# Fitting a nanobody to a DUF3227 domain

How can a binder cover exposed hydrophobic side chains when charged groups and bare backbone lie right beside them? That is the problem posed by this largely helical site on a DUF3227 domain-containing protein from a Candidatus Bathyarchaeota archaeon. All structures and binding outcomes here are computed predictions, not measurements.

Target: MKNKEFDEILLQVIEQSFAQIGRSMGKVVYHYLERDFSVSRKRIPMNTRTFSACLKAIFGEGTQVLIEMLIVEKLYAEIDTRLQTREDYNFSDYVKKARKIYITKK

Starting nanobody: QVQLQESGGGLVQAGGSLRLSCKASGITLSSYVMTWYRQAPGKERELVALINENGIIITVDSVKGRFTISRDNVQNTVYLEMNNLKPEDTAVYYCNAFDSRTRRKYWGQGTQVTVSS

This is the structural model for those sequences.
């Protein structure tokens, strides 16, 4: 199912992006996400705004946006799509657009 | 208009220390996420350390405890103090300024760090 496939791709890309910074970064982020925001790792694809809020709480806005753009760049590469950056898009907007592109591809 | 100038690279023996500098012009450093990246031959550019607008620091695991990023807003300069250097730290080190509002990135030219055994 393409929606489930996309969710798995997003989770893999998030994990890969965290691993670039540090081996334990994903575990730390997923711990606080579940403890303080009531979102398990597997539910991130349906809770991207909450994921952003968690990153902001841990790292501050500038770092949150930088990490999110690393994730977005890797996500769009993984689904074989050219990333067109937009100042009015937040993380959730990029993910939503990528999902739509992925599920409508042949 | 925006310029980042790295300096302080060189050849050093393993266990040694270097201090890299990144002097900025055309921007106010405290409004940007300032990052050091490095690129070894044949490898992708990788993040090393950052300091954001609020002074929050992230340092990657491979250099944690050995490298320290800092910022001097008067000199408009970011530093990377590198201690206990290892041959695997050999790379070109790049300074980057990231505007989280516009998503613009500005890069320096890079400075070579070579760590001999």
């Amino acid at each position: 199912m393409k929606n489930k496939e996309f969710d798995e791709i997003l989770l893999q890309v998030i994990e890969q992006s965290f691993a670039q910074i540090g081996r334990s970064m994903g575990k730390v982020v997923y711990h606080y996400l579940e403890r303080d925001f009531s979102v398990s790792r597997k539910r991130i694809p349906m809770n991207t705004r909450t994921f952003s809020a968690c990153l902001k709480a841990i790292f501050g806005e500038g770092t949150q946006v930088l990490i999110e753009m690393l994730i977005v760049e890797k996500l769009y590469a993984e689904i074989d799509t050219r990333l067109q950056t937009r100042e009015d898009y937040n993380f959730s907007d990029y993910v939503k657009k990528a999902r739509k592109i992925y599920i409508t591809k042949k | 208009q925006v310029q980042l100038q790295e300096s302080g690279g060189g050849l050093v023996q393993a266990g040694g220390s270097l201090r890299l500098s990144c002097k900025a012009s055309g921007i106010t450093l405290s409004s940007y996420v300032m990052t050091w990246y490095r690129q070894a031959p044949g490898k992708e550019r990788e993040l090393v350390a950052l300091i954001n607008e609020n002074g929050i620091i992230i340092t990657v695991d491979s250099v944690k405890g050995r490298f320290t990023i800092s910022r001097d807003n008067v000199q408009n300069t970011v530093y990377l103090e590198m201690n206990n250097l290892k041959p695997e730290d050999t790379a070109v080190y790049y300074c980057n300024a990231f505007d989280s509002r516009t998503r613009r990135k500005y890069w320096g030219q890079g400075t070579q760090v070579t760590v001999s055994s």

Numbering runs sequentially along each chain rather than by an antibody scheme. Every mutation is in the binder, and each round builds on the running best.

## I58E and D99N

Do I58E and D99N improve the fit to the target? Yes, predicted binding improves, and both carry forward. In CDR2, E58 keeps isoleucine's contact with target F59 and adds M25, while CDR3 position 99 has no steady contact either way. Binder D61 trades a backbone hydrogen bond with target I21 for a bond to S24. Neither mutation can be credited alone.

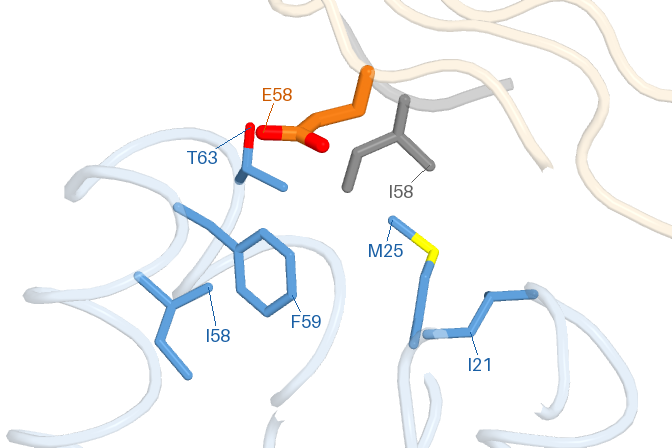
I58E near target M25 and F59, with the old side chain gray, the new one orange and target residues blue. These views use one predicted model apiece and draw its polar contacts as dashes; the text counts only contacts that most of the models share.

## F98H and S100H

If F98H and S100H were the only differences from the running best, would binding stay the same? No, it is predicted to fall sharply, with no reliable pose. Binder F98 covers target V65, L66 and M69, a greasy patch that may suit polar histidine poorly. Replacing the small S100 beside target G62 could also contribute.

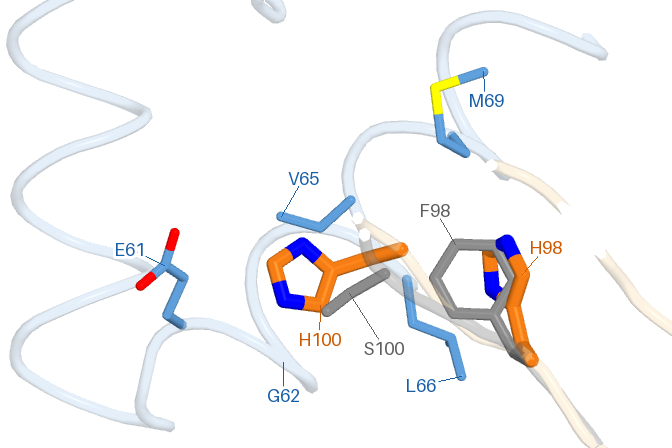
F98H and S100H near target G62, V65, L66 and M69.

## V33G, F98S and T102I

Does the V33G, F98S, T102I variant show enhanced affinity? No, predicted affinity is greatly diminished, and its placement is uncertain. Binder V33 and F98 both lie against target L66, so shrinking them plausibly strips away hydrophobic cover. T102I also alters a contact with target E87.

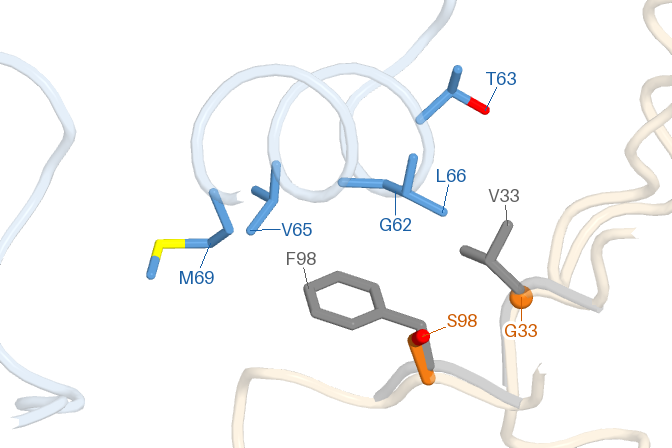
V33G and F98S near target G62, V65 and L66.

## N52S and R103Y

Are N52S and R103Y expected to increase affinity? No, a decrease is expected. Binder position 52 only grazes the target either way. Y103 preserves arginine's contacts with target V65, M69 and the Y89 backbone and adds T85, but binder S100 and T102 lose touch with target G62 and E87. The ring may unsettle CDR3.

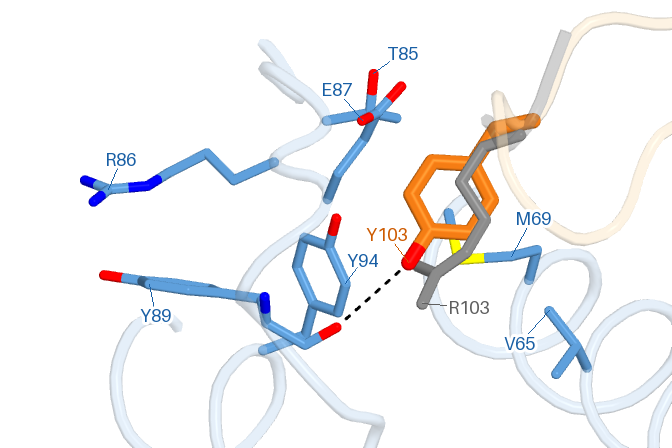
R103Y near target V65, M69, T85 and Y89.

## N52H and R101S

Would dropping the N52H, R101S variant mean missing a better binder? No, predicted binding declines steeply, and no dependable pose emerges. Binder N52 only brushes target F59 and T63, as R101 does target E87, so these faint contacts do not explain the loss.

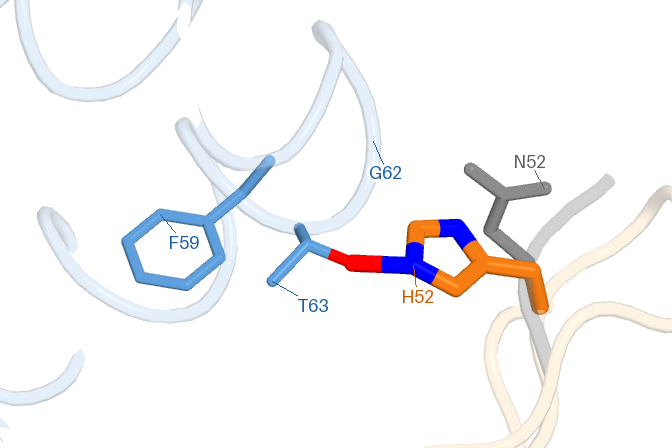
N52H near target F59, G62 and T63.

## F98Y and K105R

After F98Y and K105R, does the binder attach better? No, it is predicted to attach far less well, without a settled pose. Both changes look conservative, but tyrosine brings a hydroxyl toward the target's hydrophobic patch, and arginine reshapes the group that forms a salt bridge with target E73. Either could be responsible.

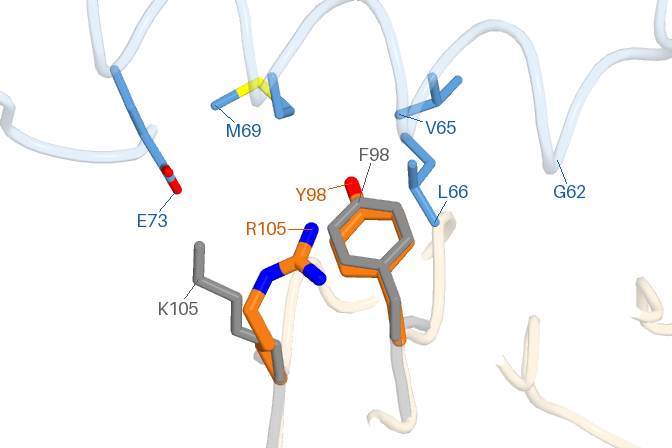
F98Y and K105R near target V65, L66, M69 and E73.

## T35R, S100Q and R103F

Do T35R, S100Q and R103F improve complementarity? No, predicted binding worsens greatly, leaving the pose unresolved. In CDR1, a long charged residue replaces a threonine that skims target L66. Glutamine adds bulk near target G62 and V65, and phenylalanine lacks a side-chain donor for hydrogen bonding to the target's Y89 backbone.

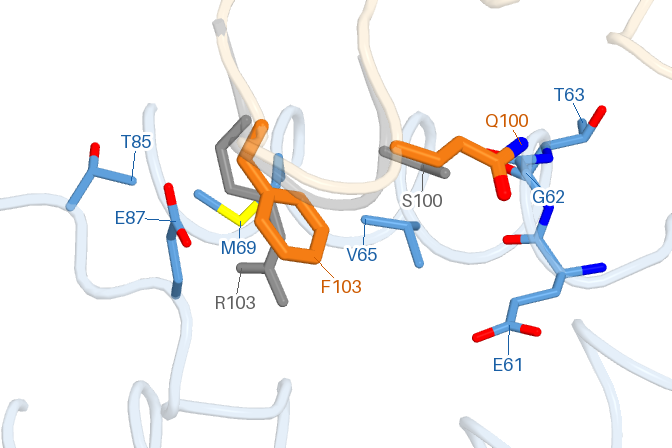
S100Q and R103F near target G62, V65 and M69.

## E58L, F98L and K105Q

With E58L, F98L and K105Q, would binding stay the same? No, it is predicted to increase, and all three carry forward. Binder L58 moves from target M25 and F59 to I21, a natural partner for leucine. L98 retains target V65 and L66 but releases M69, and Q105 gives up the E73 salt bridge.

Elsewhere, binder R104 pairs with target E87, T35 replaces V33 against target L66, and D61 regains its backbone bond to target I21. The gain may reflect this overall reseating.

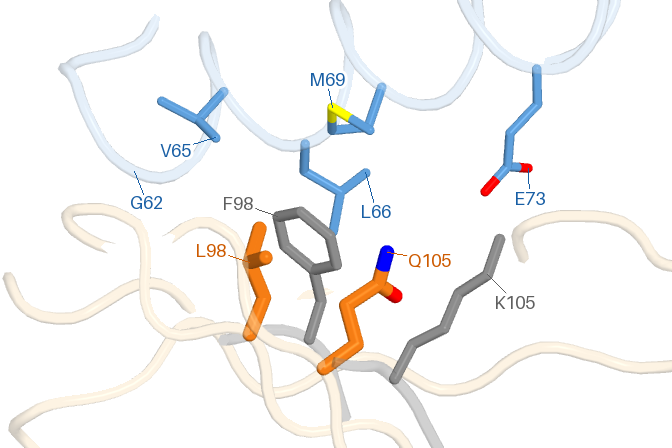
F98L and K105Q near target V65, L66, M69 and E73.

## L50I, N52F and Q105F

Does the L50I, N52F, Q105F variant have enhanced affinity? No, predicted affinity is much diminished, with no trustworthy pose. Binder L50 rests on target T63 and L66, where isoleucine's branching may fit badly. F52 cannot keep asparagine's side-chain hydrogen bond to target T63, and F105 puts a nonpolar ring near target E73.

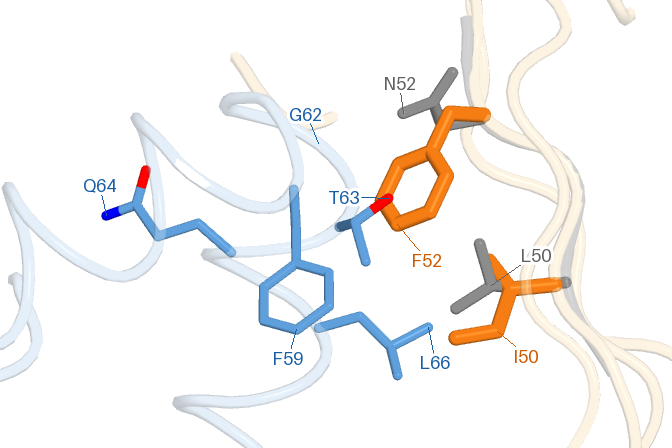
L50I and N52F near target F59, T63 and L66.

## L50V, L98P and S100D

Are L50V, L98P and S100D expected to raise affinity? No, a large decrease is expected, and the binder finds no clear placement. Both binder leucines that cover target L66 are lost. Proline may also distort CDR3, while aspartate brings charge beside target V65.

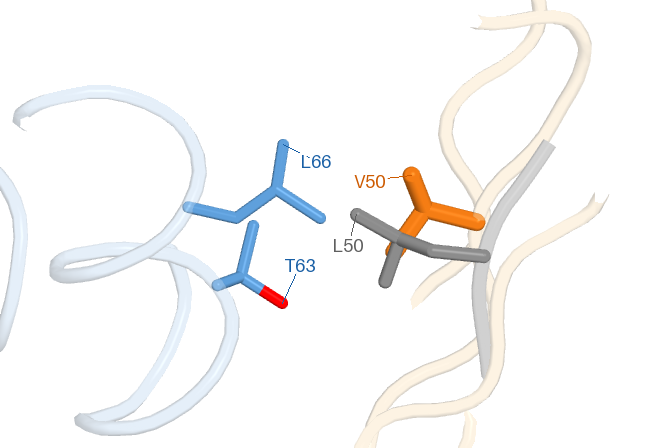
L50V near target T63 and L66.

## L50F and L98G

Would skipping L50F with L98G mean overlooking a better binder? No, predicted binding is far weaker, and the pose changes. Binder F50 meets target M25, V28 and F59 instead of T63 and L66, while G98 scarcely reaches target A57 and I58. The leucines may help hold the original orientation.

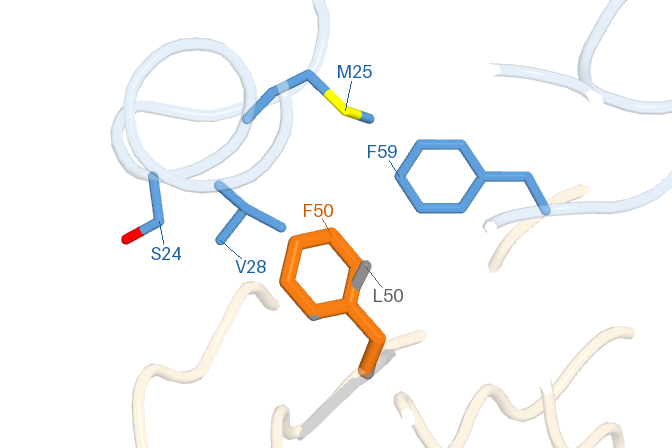
L50F near target M25, V28 and F59.

## N52Q and R104K

Does the binder attach better after N52Q and R104K? No, it is predicted to attach less well. Binder Q52 keeps a hydrogen bond to target T63 and adds bonds to the backbone of F59, G62 and T63. However, K104 loses the salt bridge to target E87, and binder L50 leaves target T63. Extra hydrogen bonds do not guarantee a better interface.

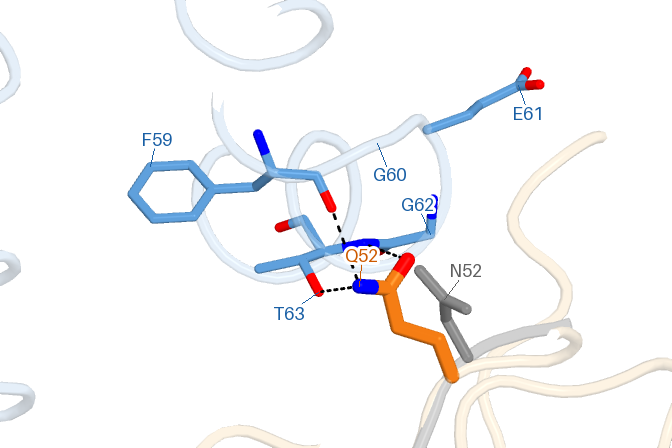
N52Q near target F59, G62 and T63.

## I56S and S100W

Do I56S and S100W improve the fit? Yes, predicted binding improves, and both carry forward. Binder S100 touches only target V65, whereas W100 also spreads over E61 and G62, where glycine plausibly leaves room for a flat ring. Binder E53 gains a hydrogen bond to the target's G62 backbone, and S56 loses a marginal contact with target F59. The two mutations' shares are unresolved.

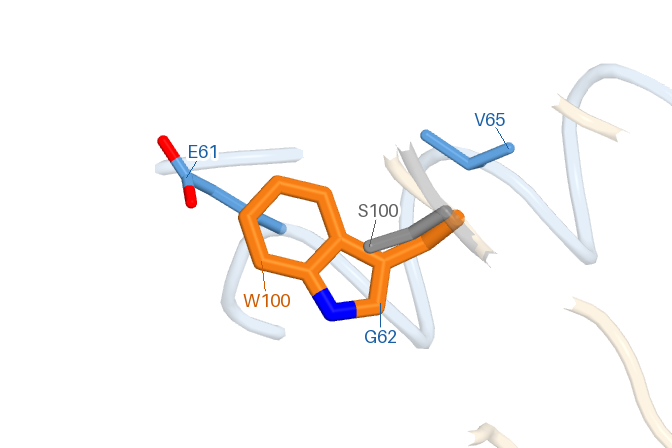
S100W near target E61, G62 and V65.

## E53K, L58F and W100A

With E53K, L58F and W100A, would binding stay the same? No, it is predicted to drop sharply. Binder F58 extends from target I21 to M25, F59 and T63, but K53 loses the bond to target G62, and A100 touches only target E61. Binder N52 and D61 also lose hydrogen bonds to target T63 and R23, suggesting a disturbed fit.

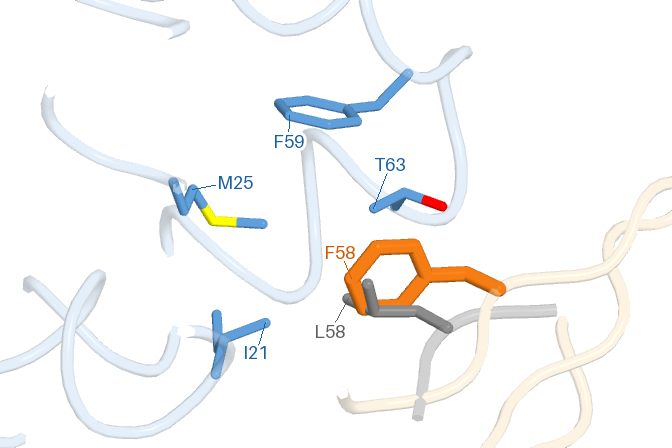
L58F near target I21, M25, F59 and T63.

## L50T, L58Y and L98I

Does the L50T, L58Y, L98I variant show enhanced affinity? No, predicted affinity is greatly reduced, with no convincing pose. The replaced leucines meet target T63 and L66, I21, and V65 and L66, respectively. Threonine and tyrosine add polarity while isoleucine moves a branch, so both shape and chemistry may matter.

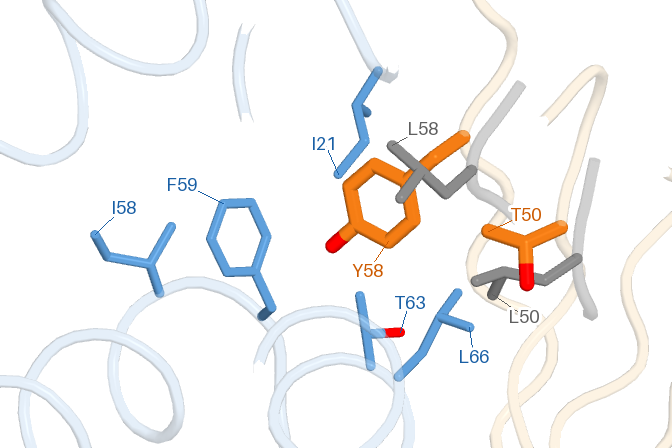
L50T and L58Y near target I21, T63 and L66.

## V33R and T102V

Are V33R and T102V expected to increase affinity? No, a steep decrease is expected, and the pose is uncertain. Binder V33 sits against target G62, where arginine may be too large. V102 keeps threonine's shape but removes a hydroxyl beside target E87.

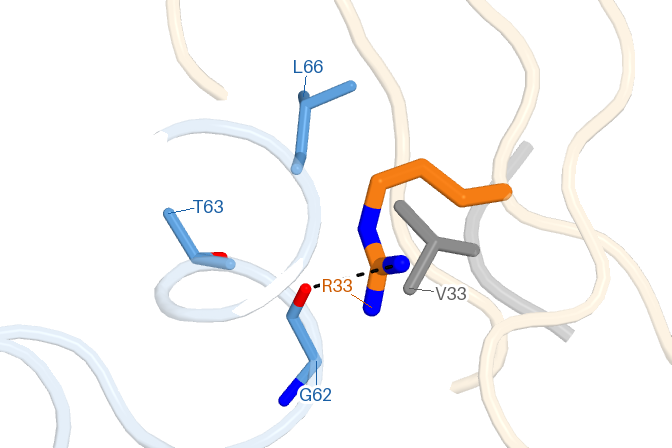
V33R near target G62, T63 and L66.

## T35V, R103M and R104Y

Would discarding the T35V, R103M, R104Y variant cost a better binder? No, predicted binding declines greatly. Binder V35 still touches target L66. M103 keeps target V65 and reaches M69 and Y94, but loses N90 and the Y89 backbone bond. Y104 abandons the salt bridge to target E87. The added packing apparently cannot replace these polar links.

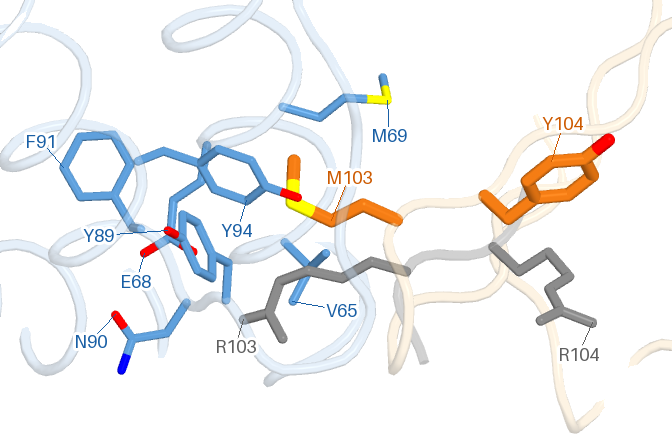
R103M and R104Y near target V65, M69, Y89 and Y94.

## L50Q, E53F and R104H

Does the binder attach better after L50Q, E53F and R104H? No, it is predicted to attach less well. Binder Q50 preserves leucine's contacts and adds a hydrogen bond to target T63, and Q105 gains one to target E73. F53 rests on target G62 without bonding to it, and H104 loses target E87. The lost interactions may outweigh the new ones.

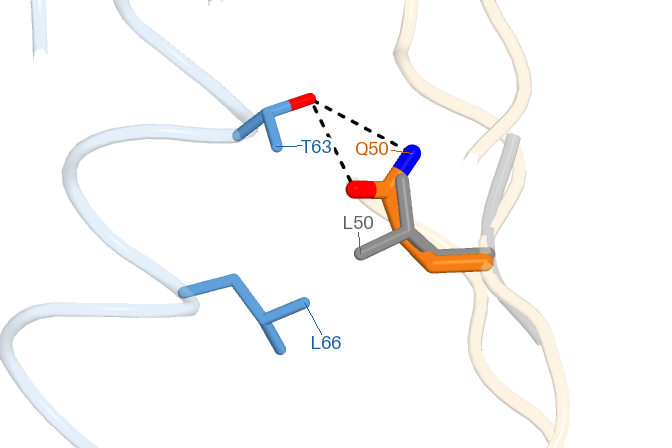
L50Q near target T63 and L66.

## N52D and W100S

Do N52D and W100S improve complementarity? No, predicted binding is about unchanged, and the running best stands. Binder D52 loses the hydrogen bond to target T63, S100 retreats to target V65 alone, and E53 releases target G62. The contacts do not explain the tie, which cautions against crediting tryptophan alone for the earlier gain.

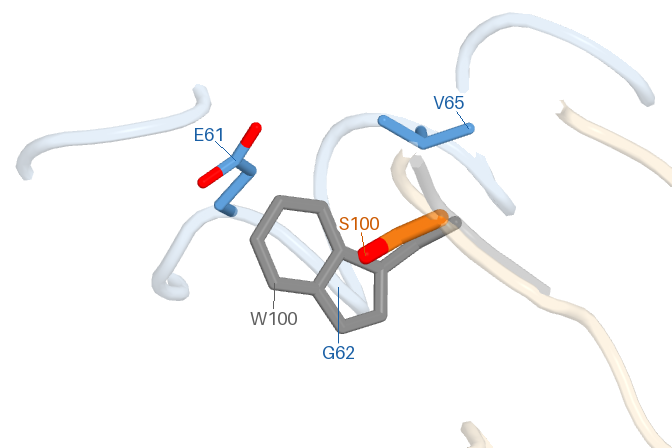
W100S near target E61, G62 and V65.

## What this target wants

The best design comes from round 13 and carries I56S, I58L, F98L, D99N, S100W and K105Q. It has a confidently modelled interface and is predicted to bind far better than the start.

Final nanobody: QVQLQESGGGLVQAGGSLRLSCKASGITLSSYVMTWYRQAPGKERELVALINENGSILTVDSVKGRFTISRDNVQNTVYLEMNNLKPEDTAVYYCNALNWRTRRQYWGQGTQVTVSS

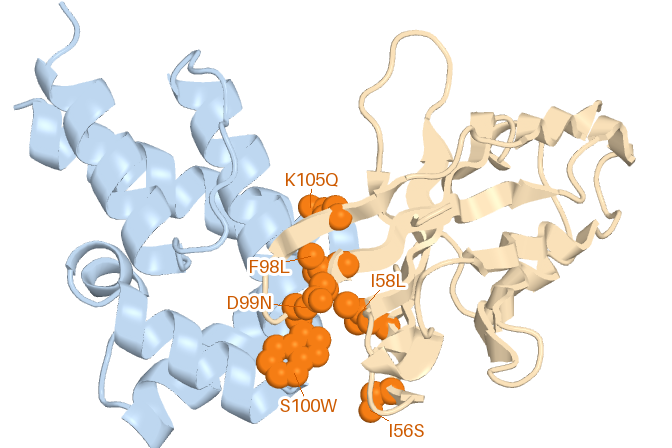
The final complex, with the target pale blue, the binder pale orange and side chains that differ from the start as orange spheres.

Because mutations come in groups, preferences at single positions remain inferences. The predictions favor hydrophobic cover from binder L50 and L98 over target T63, V65 and L66, flanked by compact V33 and T35. Binder L47, L58 and V60 gather around target I21, Y37 meets target L70, and D61 hydrogen-bonds to the target backbone at I21 and R23.

At the polar edge, the predictions favor binder R103 against the target's Y89 backbone and R104 paired with target E87, beside binder T102. Binder E53 supplies a bond to target G62. There is some latitude at binder positions 52 and 100, where asparagine with tryptophan and aspartate with serine fare similarly.

The predictions argue against replacing binder L50, putting polar or tiny residues at 98, placing arginine at 33 or 35, and giving up the CDR3 arginines at 103 and 104, even for additional contacts elsewhere.